Mutations in a minibinder against an XRE family transcriptional regulator

The target is an XRE family transcriptional regulator from Actinomycetota.

Target sequence: MGRLRARGATSCQYALYMMRWLDRPPEDFLTGASSATGDPTLPAAGPDARLRWNLPQLHDALNRRRQDEALTWAQLAAELDCTPARLTNLRTAREADMALAMRVTQWLALPAARFIHPVTAEDLAAR

Starting binder sequence: SSESERERLERELRELIEQFLANNGKVEIPIDATSKKDFKRKVFSLFKFLFTEELADENDEDDEDAKEQGEFYFNLILAALEKLQ

The two are predicted to dock like this:
Amino acid sequence: MGRLRARGATSCQYALYMMRWLDRPPEDFLTGASSATGDPTLPAAGPDARLRWNLPQLHDALNRRRQDEALTWAQLAAELDCTPARLTNLRTAREADMALAMRVTQWLALPAARFIHPVTAEDLAAR
Amino acid sequence: SSESERERLERELRELIEQFLANNGKVEIPIDATSKKDFKRKVFSLFKFLFTEELADENDEDDEDAKEQGEFYFNLILAALEKLQ
Repeated sequence: MGRLRARGATSCQYALYMMRWLDRPPEDFLTGASSATGDPTLPAAGPDARLRWNLPQLHDALNRRRQDEALTWAQLAAELDCTPARLTNLRTAREADMALAMRVTQWLALPAARFIHPVTAEDLAAR
Repeated sequence: SSESERERLERELRELIEQFLANNGKVEIPIDATSKKDFKRKVFSLFKFLFTEELADENDEDDEDAKEQGEFYFNLILAALEKLQ
């Protein structure tokens, strides 16, 4: 009961672990065709680490591409079918919203694996 | 009641996920068709519950985001069940 209330962090960790166990990239589980190009292989994680989204890196990539296309955050949010606040909050979120993160990587046409990295259990538990 | 059944399924799924993570992705599943069908039903039902609860917390009014996330995780669950076969 209490562990399931640890919201998106818990389910995202389980999902990424299952994808690594299946040896399949996150794009395999999208309903439609993936727009991503490049190596989709998820990075390895040692026995004392778990895979997590690197949200600051994802947001930085999104912001750079937004600037290259001369889009405001409101215009970008409309293209991603989400609110501007969800995009602004992405940089500082503690855990990924899997659906939003996948929409962002699809818009970037980059594999999700570029933005997923191993993090030690100690670092995950840090306050 | 459905609340009692949901709580039981949640506990059983959590235990299976913890066993899966603790044993490097290995879980023993009954082979007979009835037990395998019952296992798949429990896994799907509980993952759908988990997705709905999390998305409702983040988005009180938008069922479309809950549906999209649920479909993504459903595809993942199906792949996991096939591999455990």

All structures here were computed rather than measured, as was every verdict on whether a mutation strengthened, weakened or maintained binding.

1. E68F and F72M, both in the binder's helix 4, made predicted binding stronger, and this variant became the incumbent. E68 had formed a salt bridge with target R103. F68 gave that up but kept target A99 and reached L30 and M102, both previously touched by binder F72. M72 held on to target P26, F29, M98 and M102 as the binder settled into a new position. Sharing this hydrophobic patch between a ring and a flexible methionine probably suited it, though neither mutation was tested alone.

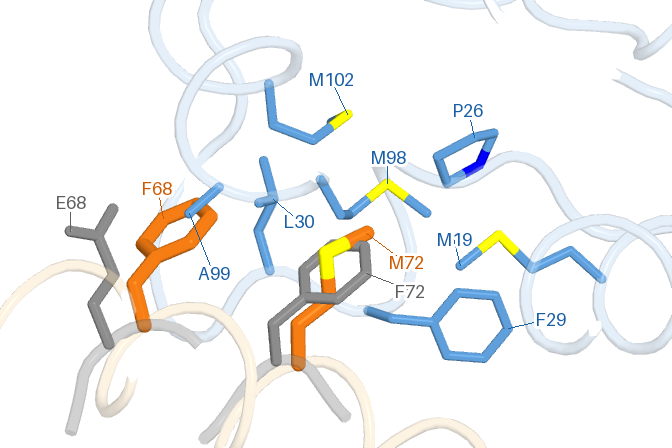
E68F and F72M near target F29, L30, A99 and M102, with old side chains gray, new ones orange and target residues blue. Throughout, dashed lines are the polar contacts of just the one model drawn; some don't hold up in repeat predictions, and the text doesn't count them.

2. Q69M with L76M, also in helix 4, gave weaker predicted binding than the incumbent. M76 touched the same target residues as L76: A15, M18, M19 and F29. Binder Q69, however, had hydrogen-bonded to the target backbone at A6, G8, M98 and A99, whereas M69 merely rested against M98 and A99. Methionine cannot replace an amide's hydrogen bonding, which makes it the likelier culprit.

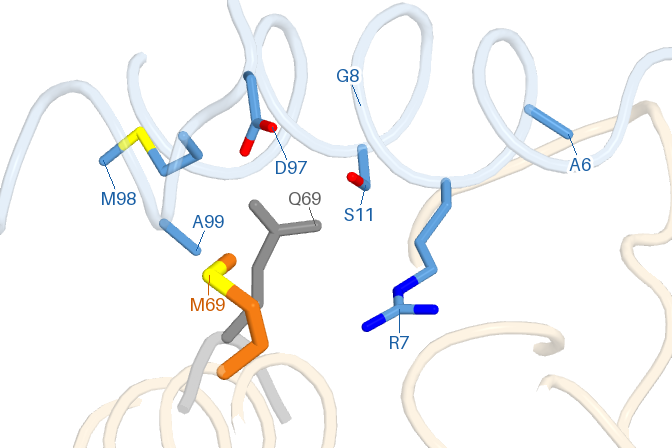
Q69M beside target A6, G8, M98 and A99.

3. Predicted binding grew stronger with N24S, L50E and D65L, and all were carried forward. In helix 4, D65 had paired with target R86 and R103 but also sat near the like-charged D97. L65 exchanged this mixed electrostatic setting for nonpolar contact with target A99 and L100. In helix 2, L50 had only grazed the target, while E50, in a shifted pose, made a salt bridge to target R7 and a backbone hydrogen bond to R5. Either change could explain the gain. Binder position 24 had no lasting contact before or after.

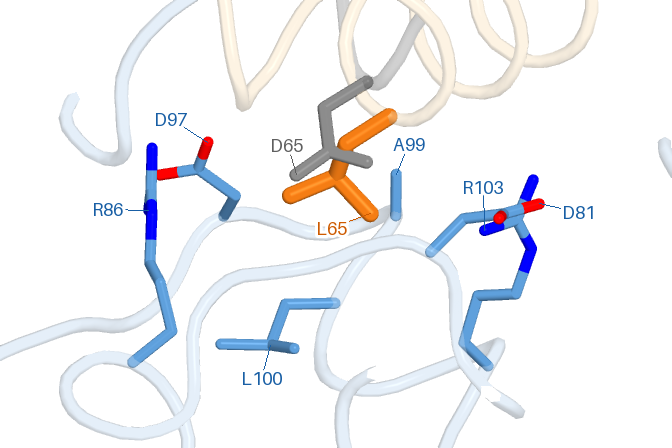
D65L among target R86, D97, A99, L100 and R103.

4. Combining L46I, F47Q and Q69N left predicted binding far weaker. No reliable pose emerged, so only the old contacts can be discussed. In helix 2, L46 had touched target Y14, and F47 had covered Y14, A15 and M18. A polar glutamine may suit that surface poorly, and asparagine may be too short for the hydrogen bonds binder Q69 had made to the target backbone.

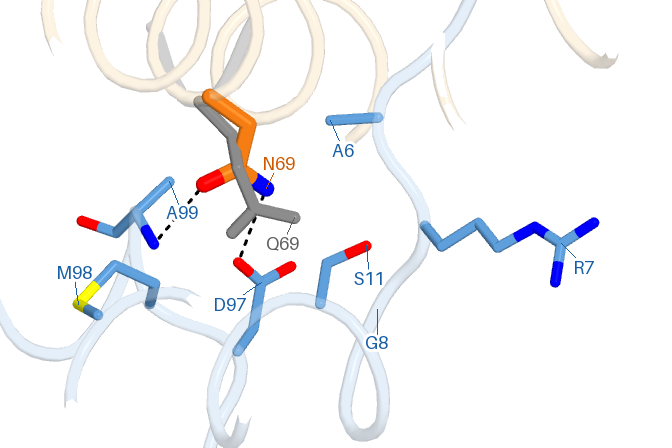
Q69N with target A6, G8, M98 and A99.

5. D62A, Q69Y and K83L also produced much weaker predicted binding. The complex could not be modelled with confidence. Alanine could not keep the salt bridge from D62, in helix 3, to target R86. Tyrosine put a bulky ring where Q69 had bonded to the target backbone, and leucine shortened a side chain that had lain along target W21 and L22. The blame could not be divided among them.

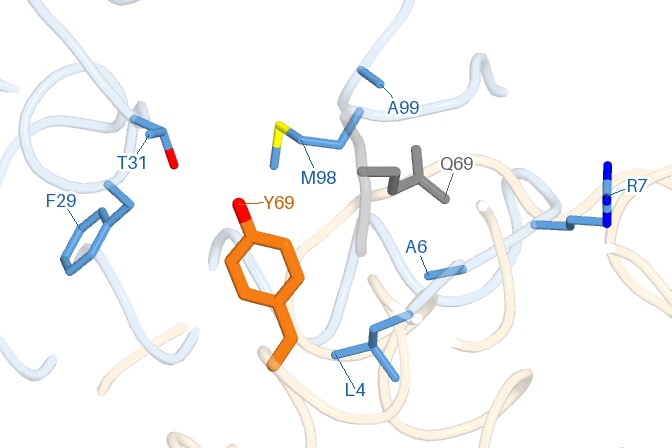
Q69Y laid onto the earlier design's pose, near target A6, M98 and A99.

6. With A66I and G70F in helix 4, predicted binding was weaker. A66 had sat against target R5 and R7 and shared a backbone hydrogen bond with A6. I66 only brushed R5, and F70 found no stable partner. The binder moved, and its D60 lost a salt bridge to target R7. The larger side chains probably left too little room for the target's N-terminal segment.

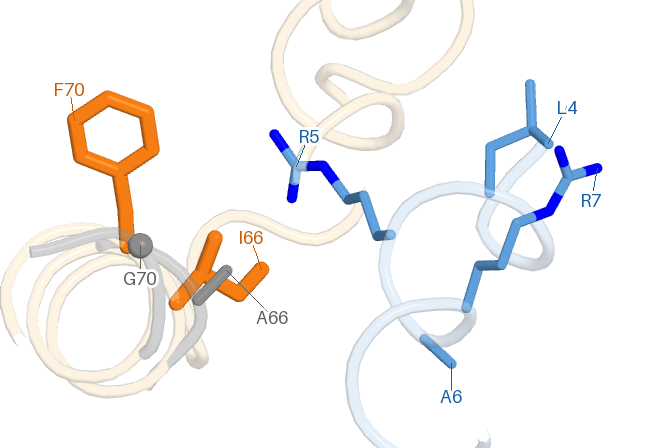
A66I and G70F alongside target L4, R5, A6 and R7.

7. E61A and E64D left predicted binding about the same, so the incumbent stayed. In helix 3, alanine lost most of the contact E61 had made with target T83. In helix 4, D64 gained a salt bridge to target R103 but, like E64, remained near the negative D81. These changes may have cancelled out, or may each have mattered little.

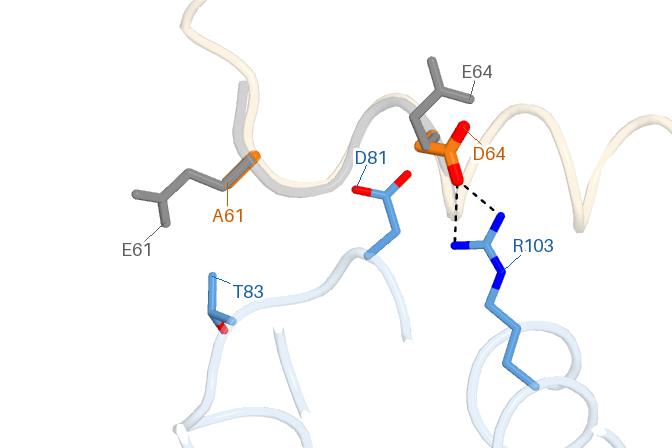
E61A and E64D near target D81, T83 and R103.

8. Weaker predicted binding followed E50K and D62E. Binder E50 had held target R7 through a salt bridge and R5 through the backbone, and K50 kept neither, as might be expected of a positive charge facing arginines. E62 preserved its charge yet lost the salt bridge to target R86, so length or the altered pose may have mattered too. Helix 2 also lost contacts with target Y14 and A15.

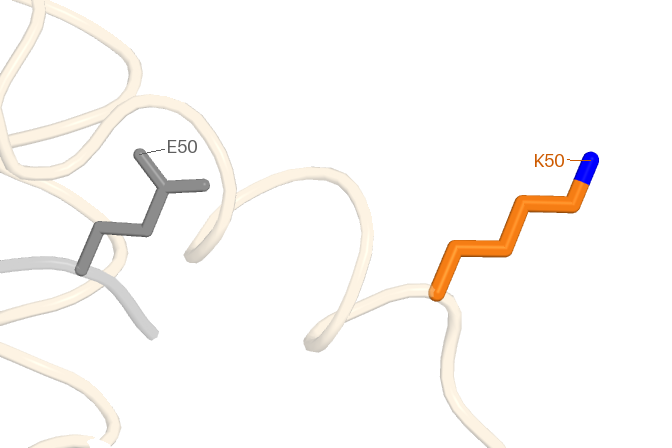
E50K with the old binder laid onto the new pose, where no target residue is close enough to be drawn.

9. L9R and N23A, in helix 1, yielded stronger predicted binding and a new incumbent. Neither original residue had made lasting contact. R9 now lay against target W21, with a hydrogen bond involving the backbone, and A23 fitted against target T10 and Y14. The binder repositioned, bringing its L16 onto target M18 and W21 and its Q19 onto Y14, while its L46 and F47 left that surface. The gain probably came from helix 1 taking over this face from helix 2.

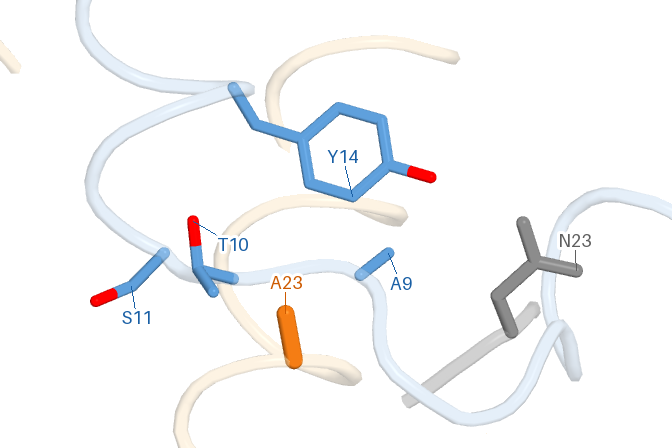
N23A with the old binder laid onto the new pose, beside target T10, S11 and Y14.

10. L13Y together with M72I made predicted binding far weaker. Y13, in helix 1, touched target W21 just as leucine had. I72 kept target M102 and picked up L30 but lost P26, F29 and M98, and binder I77 came off target M18. A short, branched isoleucine may be unable to fill the space methionine reached, although the tyrosine could have contributed as well.

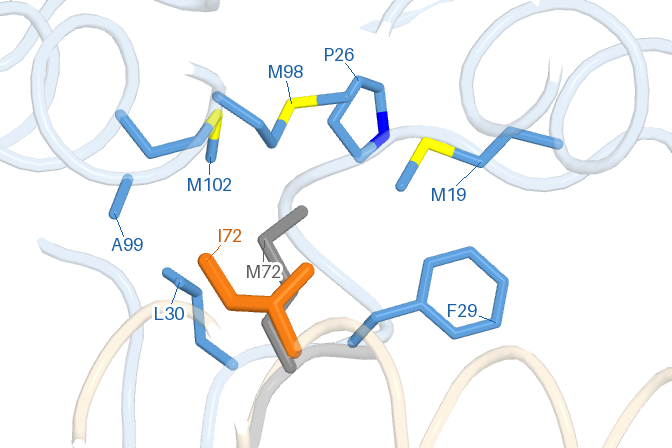
M72I amid target P26, F29, L30, M98 and M102.

11. Predicted binding was essentially unchanged by R9L and E64K, and neither was kept. L9 lost the arginine's hydrogen bond but touched target M18 and W21, while K64 turned a repulsion from target D81 into a salt bridge. The binder also moved, taking its L13 and L16 off target W21. Gains and losses may have balanced, so this did not establish whether R9 was dispensable.

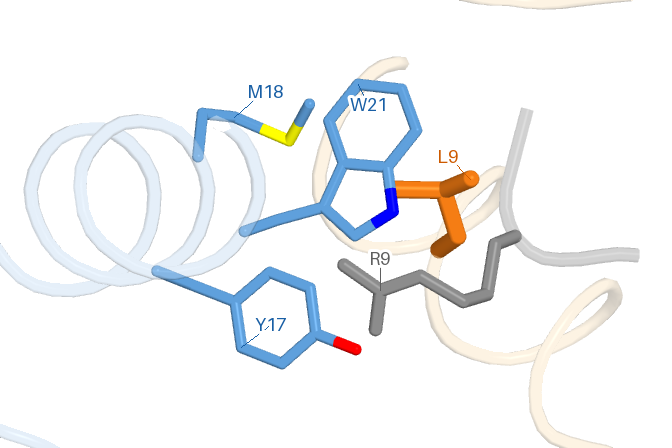
R9L with the old binder laid onto the new pose, near target Y17, M18 and W21.

12. The helix 1 pair L13W and E15A gave far weaker predicted binding. Binder position 15 had no regular partner in either form. W13 reached target M18 and L22 as well as W21, but binder I77 lost target M18, and binder Q69 lost its hydrogen bond to M98. The large ring may have gained its own contacts at the expense of those made by helix 4.

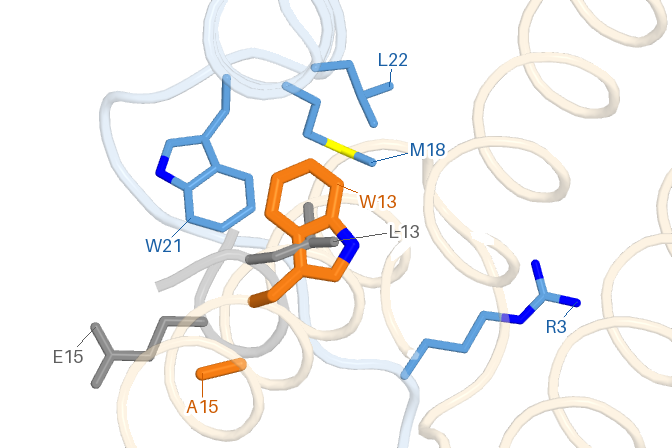
L13W and E15A with target M18, W21 and L22.

13. Q19G and I77A weakened predicted binding. Q19, in helix 1, had leaned on target Y14, and I77, in helix 4, on target M18. Neither small replacement stayed in contact. In the rearranged complex, binder R9 and L16 lost contacts with target W21 and M18, and helix 2 returned to Y14 and M18. Removing these side chains, one or both, apparently undermined the arrangement reached in trial 9.

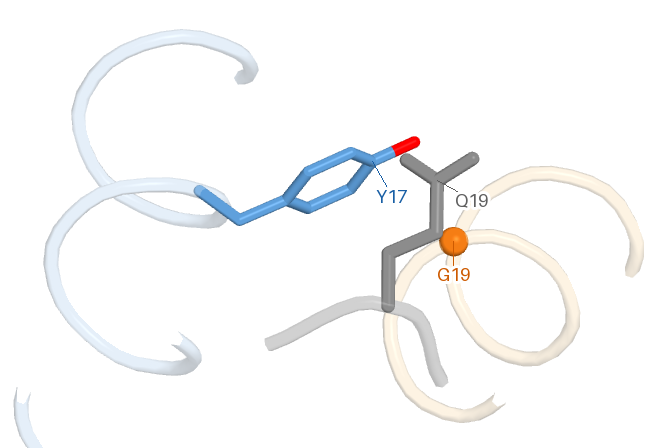
Q19G with the old binder laid onto the new pose, near target Y17.

14. After F20Y and Q69R, predicted binding was weaker. F20, in helix 1, had nestled against target S11, Y14, A15 and M18, but Y20 held none of these, perhaps because its hydroxyl did not fit there. R69 gained a salt bridge to target D97 and a hydrogen bond to the backbone of A6. It also approached the positive R86 and gave up glutamine's bonds to M98 and A99. Either mutation could have been costly.

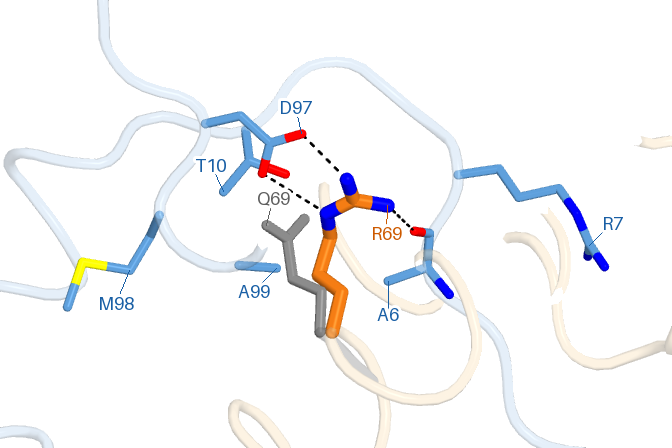
Q69R near target A6, D97, M98 and A99.

15. E12Q and E15L, in helix 1, made no real difference to predicted binding and were not adopted. Q12 rested on target W21, which glutamate had only skimmed, and L15 stayed clear of the target. Binder I17 and A80 gained contact with target M18, while binder Q69 lost its bond to M98. Making position 15 hydrophobic offered no evident benefit, presumably because it had nothing to cover.

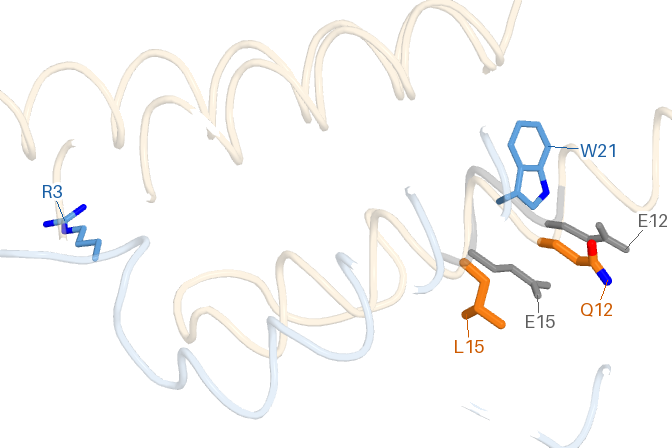
E12Q and E15L with target R3 and W21.

16. Predicted binding held roughly level with L16I, Q19G and E71N, leaving the incumbent in place. I16 covered the same target residues as leucine: Y17, M18 and W21. G19 almost lost target Y14, and N71, in helix 4, touched target T31 without glutamate's hydrogen bond. Since Q19G was tolerated here, I77A became the likelier cause of the loss in trial 13, though the accompanying mutations differed.

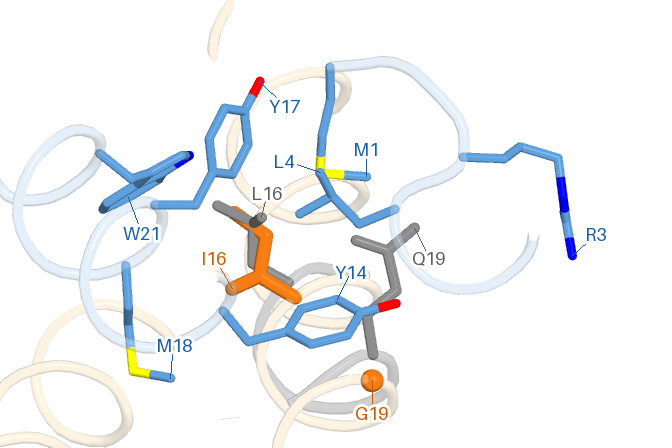
L16I and Q19G near target Y14, Y17, M18 and W21.

17. L13F and D63V led to much weaker predicted binding. F13 still touched target W21, and binder position 63, in a loop, had no lasting contact either way. The pose changed and binder L65 lost target C82, but the contacts explain little of so large a drop. Every aromatic tried at binder position 13 had now accompanied a large loss, suggesting that rings fit badly there, though each came with another mutation.

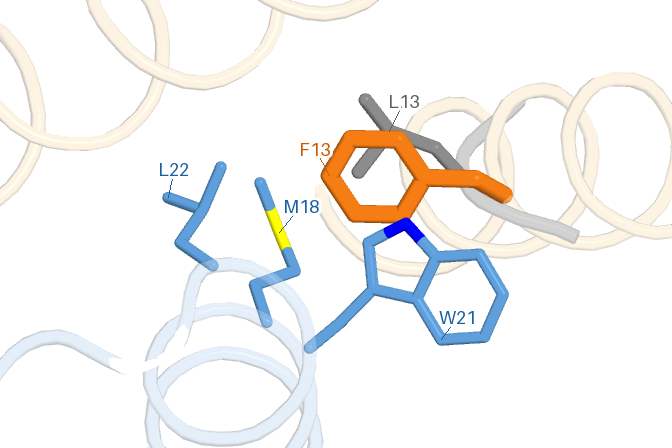
L13F beside target M18, W21 and L22.

18. E12L paired with Q69S made predicted binding far weaker. S69 still touched target A99 but lost the hydrogen bonds to the backbone of M98 and A99, probably for lack of reach. L12 settled on target Y14 and Y17, while binder L13 left target W21 and binder L16 left Y17 and M18. The new leucine may have drawn helix 1 into a poorer arrangement, compounding the loss of the amide.

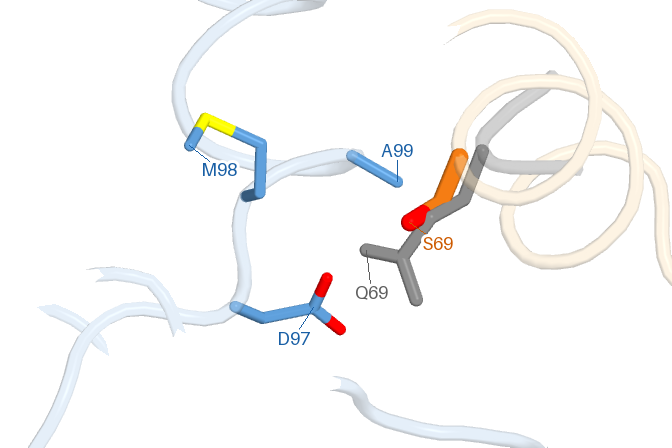
Q69S near target D97, M98 and A99.

The best design overall was the incumbent from trial 9, carrying L9R, N23A, N24S, L50E, D65L, E68F and F72M. Its predicted binding was far stronger than that of the starting binder, and its interface was modelled with confidence.

Final binder sequence: SSESERERRERELRELIEQFLAASGKVEIPIDATSKKDFKRKVFSLFKFEFTEELADENDEDDELAKFQGEMYFNLILAALEKLQ

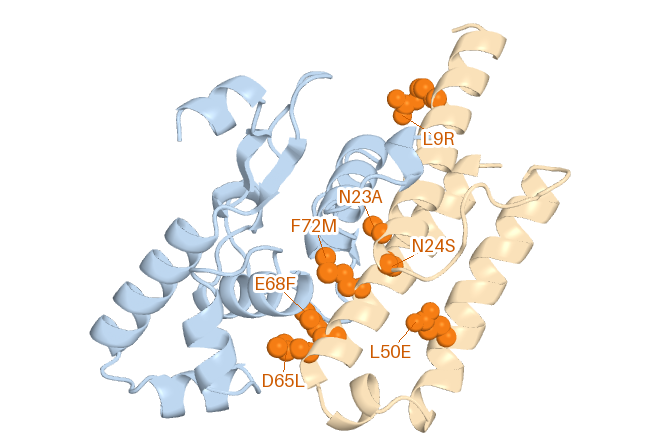
The whole final complex, with the target pale blue, the binder pale orange and side chains that differ from the start shown as orange spheres.

The predictions favored a largely hydrophobic interface carried by binder helices 1 and 4, though mutations always came in groups, so single-position preferences remain inferences. On helix 4, they favored leucine at 65 against target A99 and L100, phenylalanine at 68 against L30 and M102, and flexible methionine at 72 against P26, F29 and M98. Binder Y73, L76 and I77 covered the target surface around A15 and M18, and binder K83 lay along W21 and L22. The polar residue most worth keeping appeared to be binder Q69, whose amide bonded to the target backbone at M98 and A99. Every variant replacing it had weaker predicted binding.

On helix 1, the predictions favored medium aliphatic side chains at 13 and 16 against target W21, phenylalanine at 20 beside Y14 and M18, and a small residue at 23 near T10. Binder positions 9, 15, 19, 64 and 71 seemed more forgiving. The changes they argued against were aromatics at binder position 13, tyrosine at 20, isoleucine at 72 and alanine at 77. In the earlier pose, they also disfavored added bulk at 66 and 70, and a positive charge at 50, where the binder faced the target's arginines.